Substitutions in a minibinder against a bacterial Hsp90 activator homologue

The starting design is a helical, 93-residue minibinder set against a bacterial protein, the Activator of Hsp90 ATPase homologue 1/2-like C-terminal domain-containing protein. Nothing here has been made or assayed; structures and binding effects alike are computed.

Target sequence: MIRRRVVVRGPVEAVFTRFTAGIGQWWPLDQFSYGGERSADLVLEGRAGGRFYERFRDGEEHEIGRVLVYEPPHRVVFTWNQANWAGPTQVEVRFFPEGDGTRVELEHRGWDELGEAGAATQRAFAGGWGVILDRFASRAEA

Starting design: MSRRKEFAKALKEDTRAFKKIAREKPNSAVYRQVVDLVQMLLMAFAYEYSEEALKEAAEIFDIRDEKDPESIRKKFEKWLKRVEEILDELEKE

The two are predicted to dock like this:
Amino acid sequence: MIRRRVVVRGPVEAVFTRFTAGIGQWWPLDQFSYGGERSADLVLEGRAGGRFYERFRDGEEHEIGRVLVYEPPHRVVFTWNQANWAGPTQVEVRFFPEGDGTRVELEHRGWDELGEAGAATQRAFAGGWGVILDRFASRAEA
Amino acid sequence: MSRRKEFAKALKEDTRAFKKIAREKPNSAVYRQVVDLVQMLLMAFAYEYSEEALKEAAEIFDIRDEKDPESIRKKFEKWLKRVEEILDELEKE
């Protein structure tokens, strides 16, 4: 299981909205994307059963997963899947008031069921989440 | 062994595991998945240790602009060999 936490400025509702509806504005698509230079947007649809997907400049979409739980402003759960995985993983993000800001807690689980190289894949994603959430926290303060 | 050397050794072992998957299931989707995972490892290392050259190496290769499966395989193999050389040097430092 991957666990990450950051504390960012702003009330829970604003931070939740920026994390979810605003994901394409803060996510470092130039460094963390399936499309690379082709990548135009990242979308996390704000409803249970919604999609989590990357849109490319030519309009092609790459579905990453599905939204399982959408409980604004406190909790979202979505899947993350890649080709060659035995099954999807789950990302859970929870939002708690902390002082004048919001504590964001991320868990990414399901690595034991990935099959071959599951541990290496978990380590790659753990490193990626560290960079990505640091960018989220930095851009929230800009 | 320094934390940097231990991290570089771990990245080398993880890259080897991904290389094995690509050899056992050689297709464009698997090559793309392995590129993405290795790039995430390289970016995490570069970010943690301020290795600008490694960060640049992780960012300059985009196999996704290629449509021909054999060209994809050749680009993948050349890129992965370069990554392995960089990781070997980092482990020795």

The binder's first helix lies against target residues E116 to R123. Its second helix spans the target's Q82–N84 loop, Q31–Y34 loop and A124–D134 helical stretch, while binder R64 reaches from a loop to the target's S33–G35. Each candidate modifies the incumbent, the best design so far, and substitutions carry forward only when they improve on it.

1. Q: In helix 2, binder L37 touches target F125, and binder M40 touches target F32, A124 and F125. Could you say whether L37->S/M40->W is favourable for binding? A: No, it is predicted to be highly unfavourable. No reliable binding pose emerges. Serine may give up hydrophobic contact and tryptophan may crowd the site, but their effects cannot be separated.

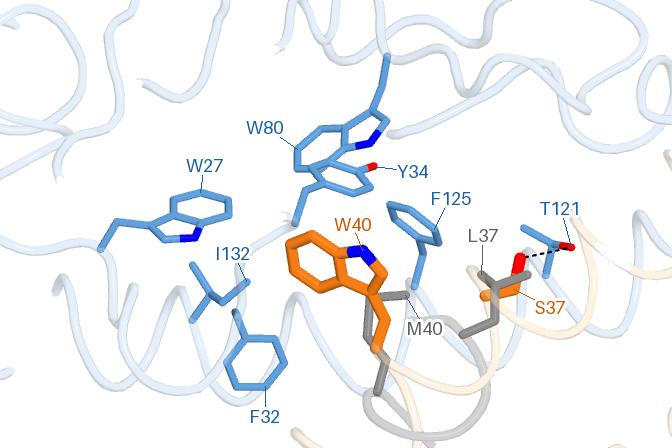
L37->S/M40->W near target F32, Y34 and F125, with old side chains gray, new ones orange and target residues blue. In every panel, a dashed line is a polar contact in that particular model; a bond that most other predictions lack is treated as absent in the text.

2. Q: Binder M40 rests on target F32, A124 and F125. Does M40->I alone raise binding? A: It doesn't; predicted binding falls steeply. The binder cannot be placed with confidence. With tryptophan also part of a losing candidate, this site probably suits methionine's slender, flexible chain.

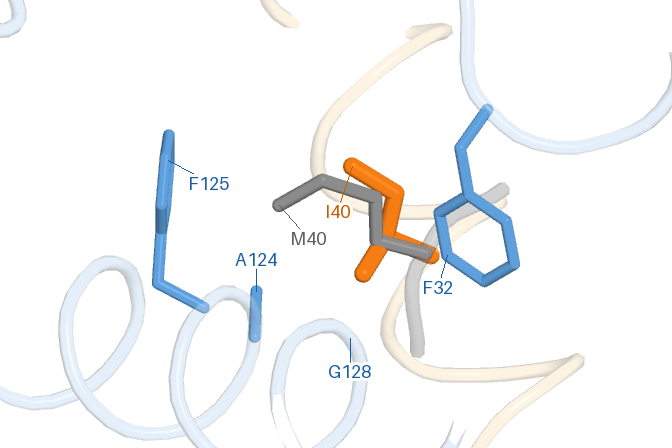
M40->I beside target F32, A124 and F125.

3. Q: Binder Q33, in helix 2, contacts target Q82 and hydrogen-bonds to the backbone of target A83. Does Q33->D reduce affinity? A: No, it raises predicted affinity, and D33 joins the incumbent. Aspartate keeps both interactions. Binder K20 and I21 gain packing against target E116 and N84 respectively, although binder D65 nears the like-charged target E37. The shorter side chain may let the target loop sit more snugly.

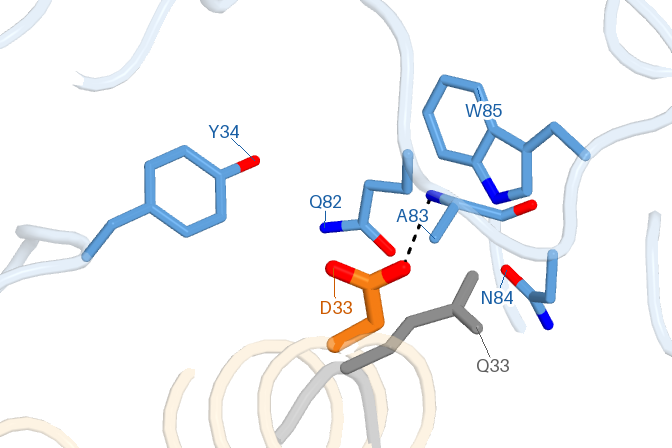
Q33->D beside target Q82, A83 and N84.

4. Q: Further along helix 2, binder A44 meets target G127, while binder Y47 touches target V131 and D134, hydrogen-bonding to the latter. Does A44->L/Y47->F improve binding, or is it a liability? A: It is a predicted liability. Leucine still meets G127, but phenylalanine has no lasting target contact. Losing the hydroxyl that bonds to D134 could be responsible, as could leucine's bulk.

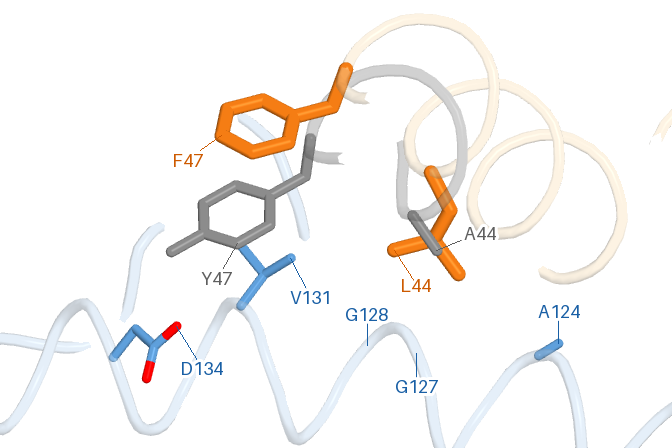
A44->L/Y47->F beside target G127, V131 and D134.

5. Q: Binder K25, in a loop, only grazes target N84. Is K25->F neutral as far as binding goes? A: No, it is computed to be severely detrimental. No dependable pose is found. So faint a contact does not explain the loss, though an aromatic ring may be ill suited to this loop.

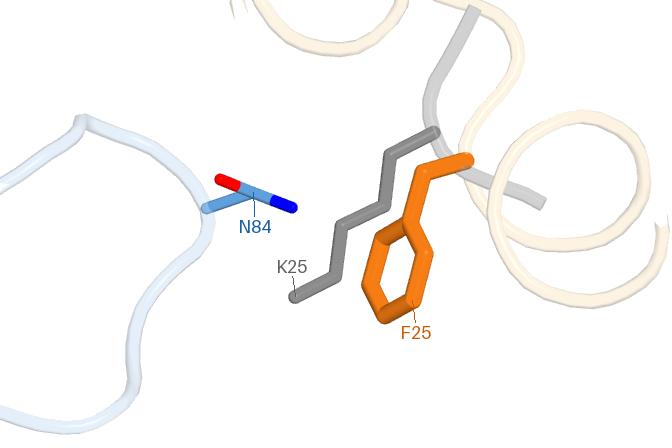
K25->F beside target N84.

6. Q: Binder K20, in helix 1, lies against target E116 and forms a salt bridge with it. Is K20->A a favourable change? A: No, the prediction is strongly unfavourable. The binder's placement becomes uncertain. Alanine has neither lysine's charge nor its reach, suggesting that the bridge helps anchor this helix.

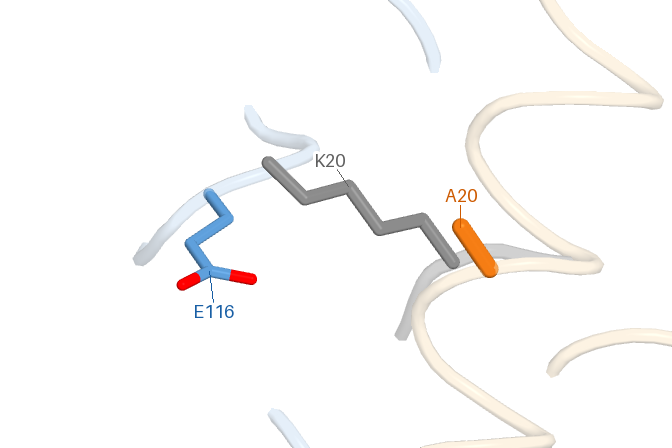
K20->A beside target E116.

7. Q: Binder I21, also in helix 1, touches target N84 and A117. Does I21->F raise binding? A: It doesn't; modelled binding drops sharply. No convincing complex forms, perhaps because the ring is too large for the space between these two target loops.

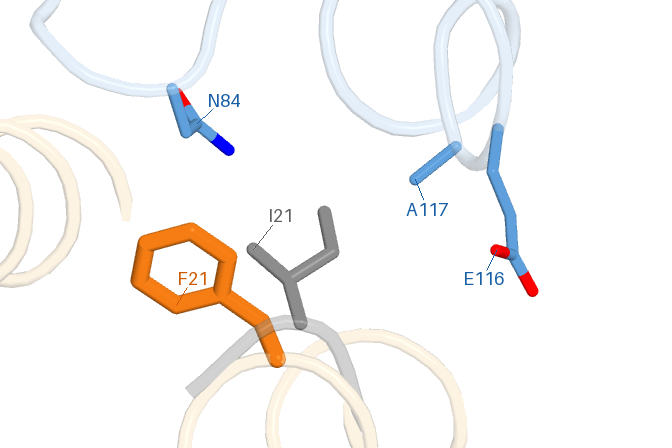
I21->F, laid onto the earlier design's pose, near target N84, E116 and A117.

8. Q: Binder D36, in helix 2, leans on target Y34 and hydrogen-bonds to target Q82. Does D36->N reduce affinity? A: No, expected affinity rises, and N36 is carried forward. Asparagine preserves both interactions, while binder D65 and K67 lose their like-charge encounters with target E37 and R38. A neutral amide is probably easier than a carboxylate to shield from water beside an aromatic ring.

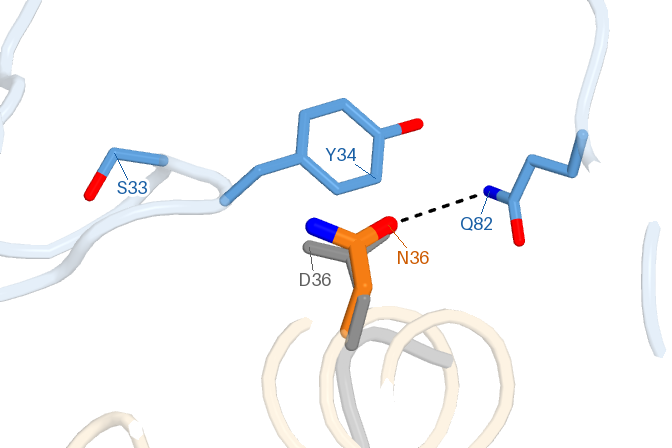
D36->N beside target S33, Y34 and Q82.

9. Q: Binder F18, in helix 1, covers target A120 and T121. Does F18->I improve binding, or is it a liability? A: It is predicted to be a major liability. Isoleucine keeps only A120, and new contacts from binder D14 and N36 to target R123 and S33 do not compensate. The broad ring seems better able to span these small target side chains.

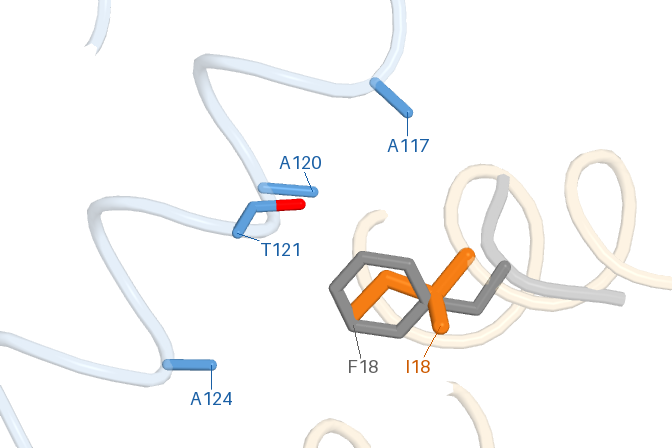
F18->I beside target A117, A120 and T121.

10. Q: Binder A10, in helix 1, has no regular target contact, and binder A29, in helix 2, just brushes target A83. Is A10->Q/A29->E neutral? A: No, it is computed to be beneficial, and both substitutions enter the incumbent. Glutamine reaches target R123, glutamate settles against target A83, and binder R64 gains contact with target G36. The longer side chains plausibly extend the interface, though neither can be credited alone.

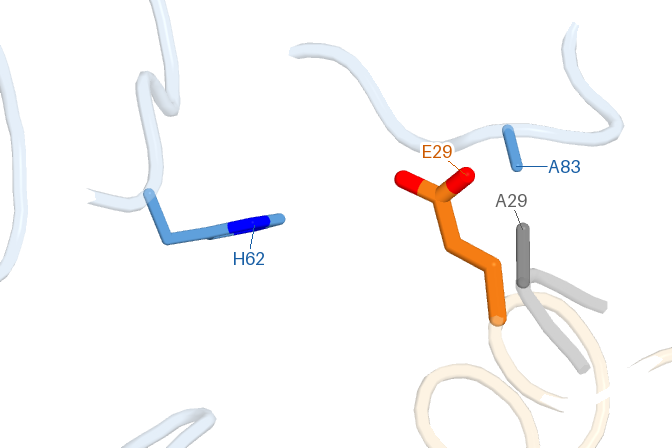
A29->E beside target H62 and A83.

11. Q: Binder Q39, in helix 2, makes no persistent contact with the target. Could you say whether Q39->N is favourable? A: It is predicted to be about neutral, so the incumbent stays. Asparagine hydrogen-bonds to the backbone of target Q31, but this may merely replace a bond to water.

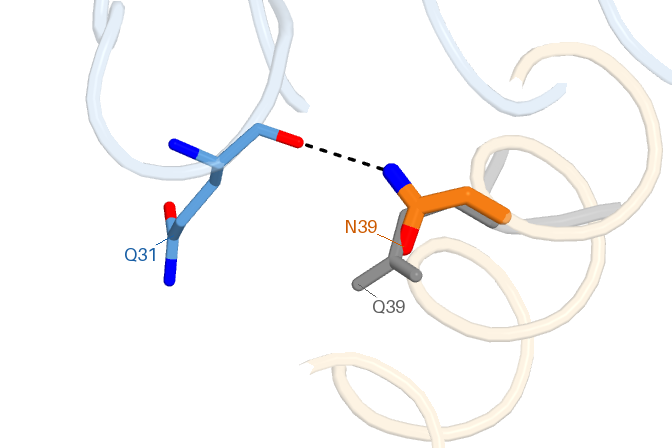
Q39->N beside target Q31.

12. Q: Binder I21 now touches only target A117, and binder Q39 still lacks a steady partner. Does I21->V/Q39->N raise binding? A: It doesn't; modelled binding is essentially flat. Valine scarcely reaches A117, asparagine again bonds to the backbone of target Q31, and binder K20 gains packing against target E116. Position 21 appears to tolerate slight trimming far better than the added bulk of phenylalanine.

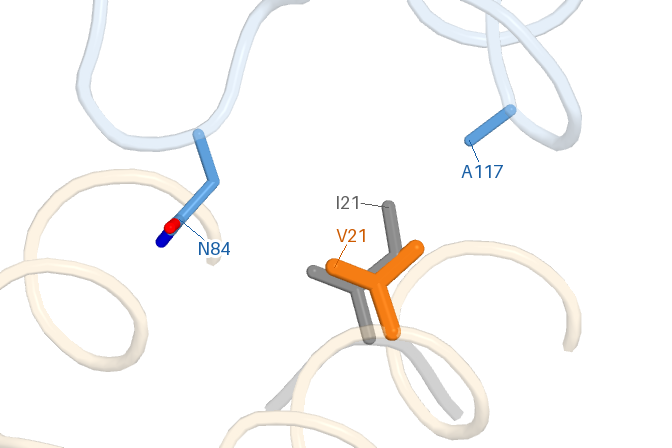
I21->V beside target N84 and A117.

13. Q: Binder D33 contacts target Q82 and hydrogen-bonds to the backbone of target A83. Does D33->E reduce affinity? A: Yes, it greatly reduces predicted affinity. No trustworthy pose remains. Glutamate keeps the charge but adds a carbon. Since the similarly long glutamine does dock, the trouble may be a negative charge held too far out.

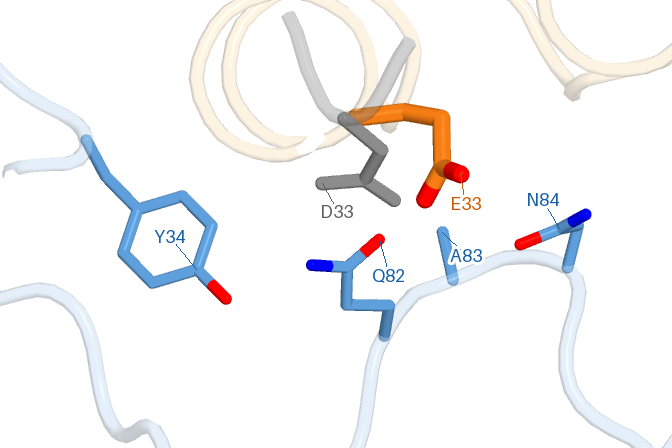
D33->E, laid onto the earlier design's pose, near target Y34, Q82 and A83.

14. Q: Binder Q39 has no steady partner, while binder Y47 touches target V131 and hydrogen-bonds to target D134. Does Q39->N/Y47->K improve binding, or is it a liability? A: Neither; the prediction hardly moves. Lysine touches V131 and forms a salt bridge with D134, asparagine bonds to the backbone of target Q31, and binder R32 approaches the like-charged target R38. The bridge may stand in for tyrosine's hydrogen bond.

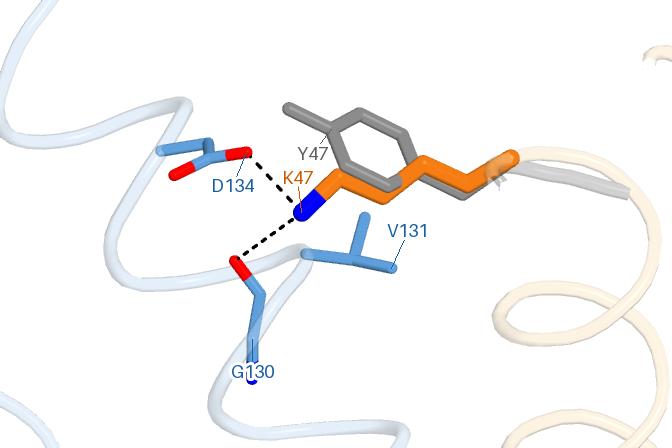
Y47->K beside target G130, V131 and D134.

15. Q: Binder E84, in helix 4, has no sustained target contact. Is E84->K neutral for binding? A: No, it is predicted to be very detrimental. Lysine also stays clear of the target, and binder Q39 gains a hydrogen bond to the backbone of target Q31. These contacts do not explain the result; reversing the charge might disturb the binder itself.

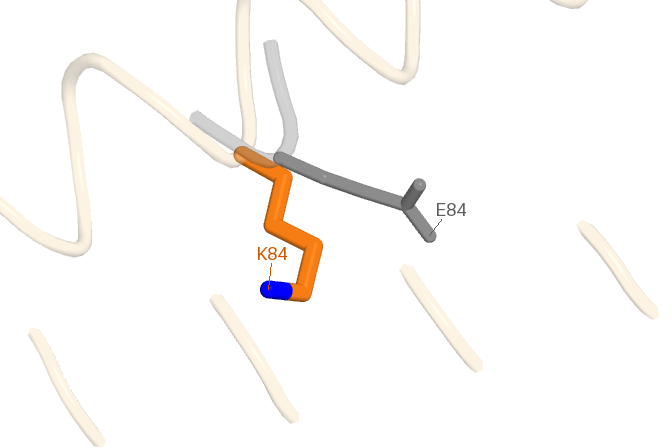
Binder E84->K, with no target residue close enough to be drawn.

16. Q: Binder Y47 rests against target V131 and D134 and hydrogen-bonds to the latter. Is Y47->K alone favourable? A: It is computed to be neither favourable nor harmful, so tyrosine stays. Lysine keeps both contacts and forms a salt bridge with D134. Like tyrosine, and unlike phenylalanine, it has a nonpolar stem and a polar tip, which probably suits this pair.

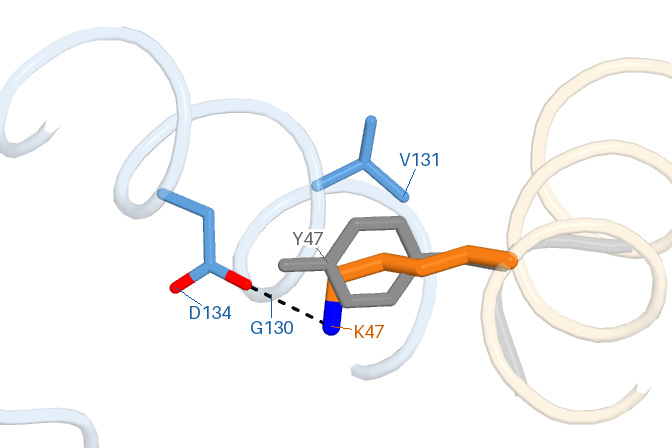
Y47->K alone, near target G130, V131 and D134.

17. Q: Binder L54, in helix 3, does not consistently touch the target. Does L54->Y raise binding? A: It doesn't; expected binding is much weaker. Tyrosine skims target Q31, and binder R64 loses contact with target G35. The larger side chain may upset packing among the binder's helices and shift that arginine's loop.

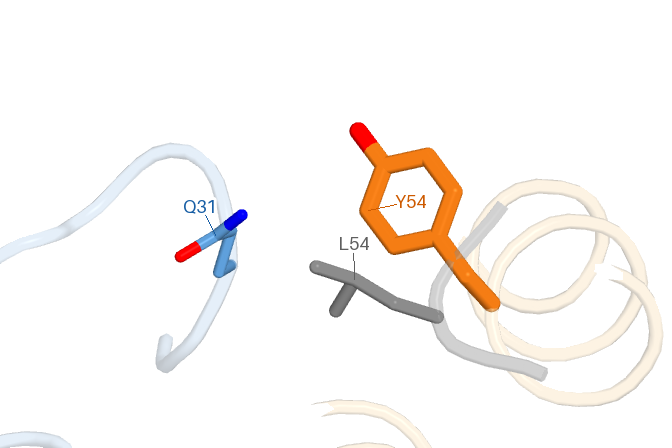
L54->Y beside target Q31.

The best design overall carries A10->Q/A29->E/Q33->D/D36->N and is predicted to bind far better than the start, with a confidently modelled interface.

Final design: MSRRKEFAKQLKEDTRAFKKIAREKPNSEVYRDVVNLVQMLLMAFAYEYSEEALKEAAEIFDIRDEKDPESIRKKFEKWLKRVEEILDELEKE

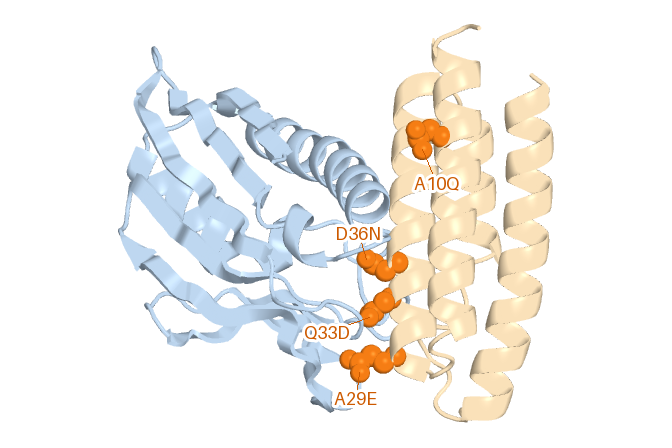
The whole final complex, with the target pale blue, the binder pale orange and side chains that differ from the start as orange spheres.

Against this target, the predictions favour a closely fitted hydrophobic centre: flexible M40 and neighbouring L37 on the target's F32, A124 and F125 patch, aromatic F18 over target A120 and T121, and isoleucine or valine at binder position 21. Around it, they favour binder K20 paired with target E116, a short aspartate at 33 by the backbone of target A83, and a neutral asparagine at 36 against target Y34. Tyrosine or lysine at 47 suits target V131 and D134, and binder Q10 and E29 help as a pair, reaching target R123 and A83.

The predictions disfavour isoleucine at binder positions 18 or 40, phenylalanine at 21 or 25, alanine at 20 and glutamate at 33. They also caution against treating positions outside the interface, such as 54 and 84, as free to change, or expecting every added hydrogen bond to strengthen binding.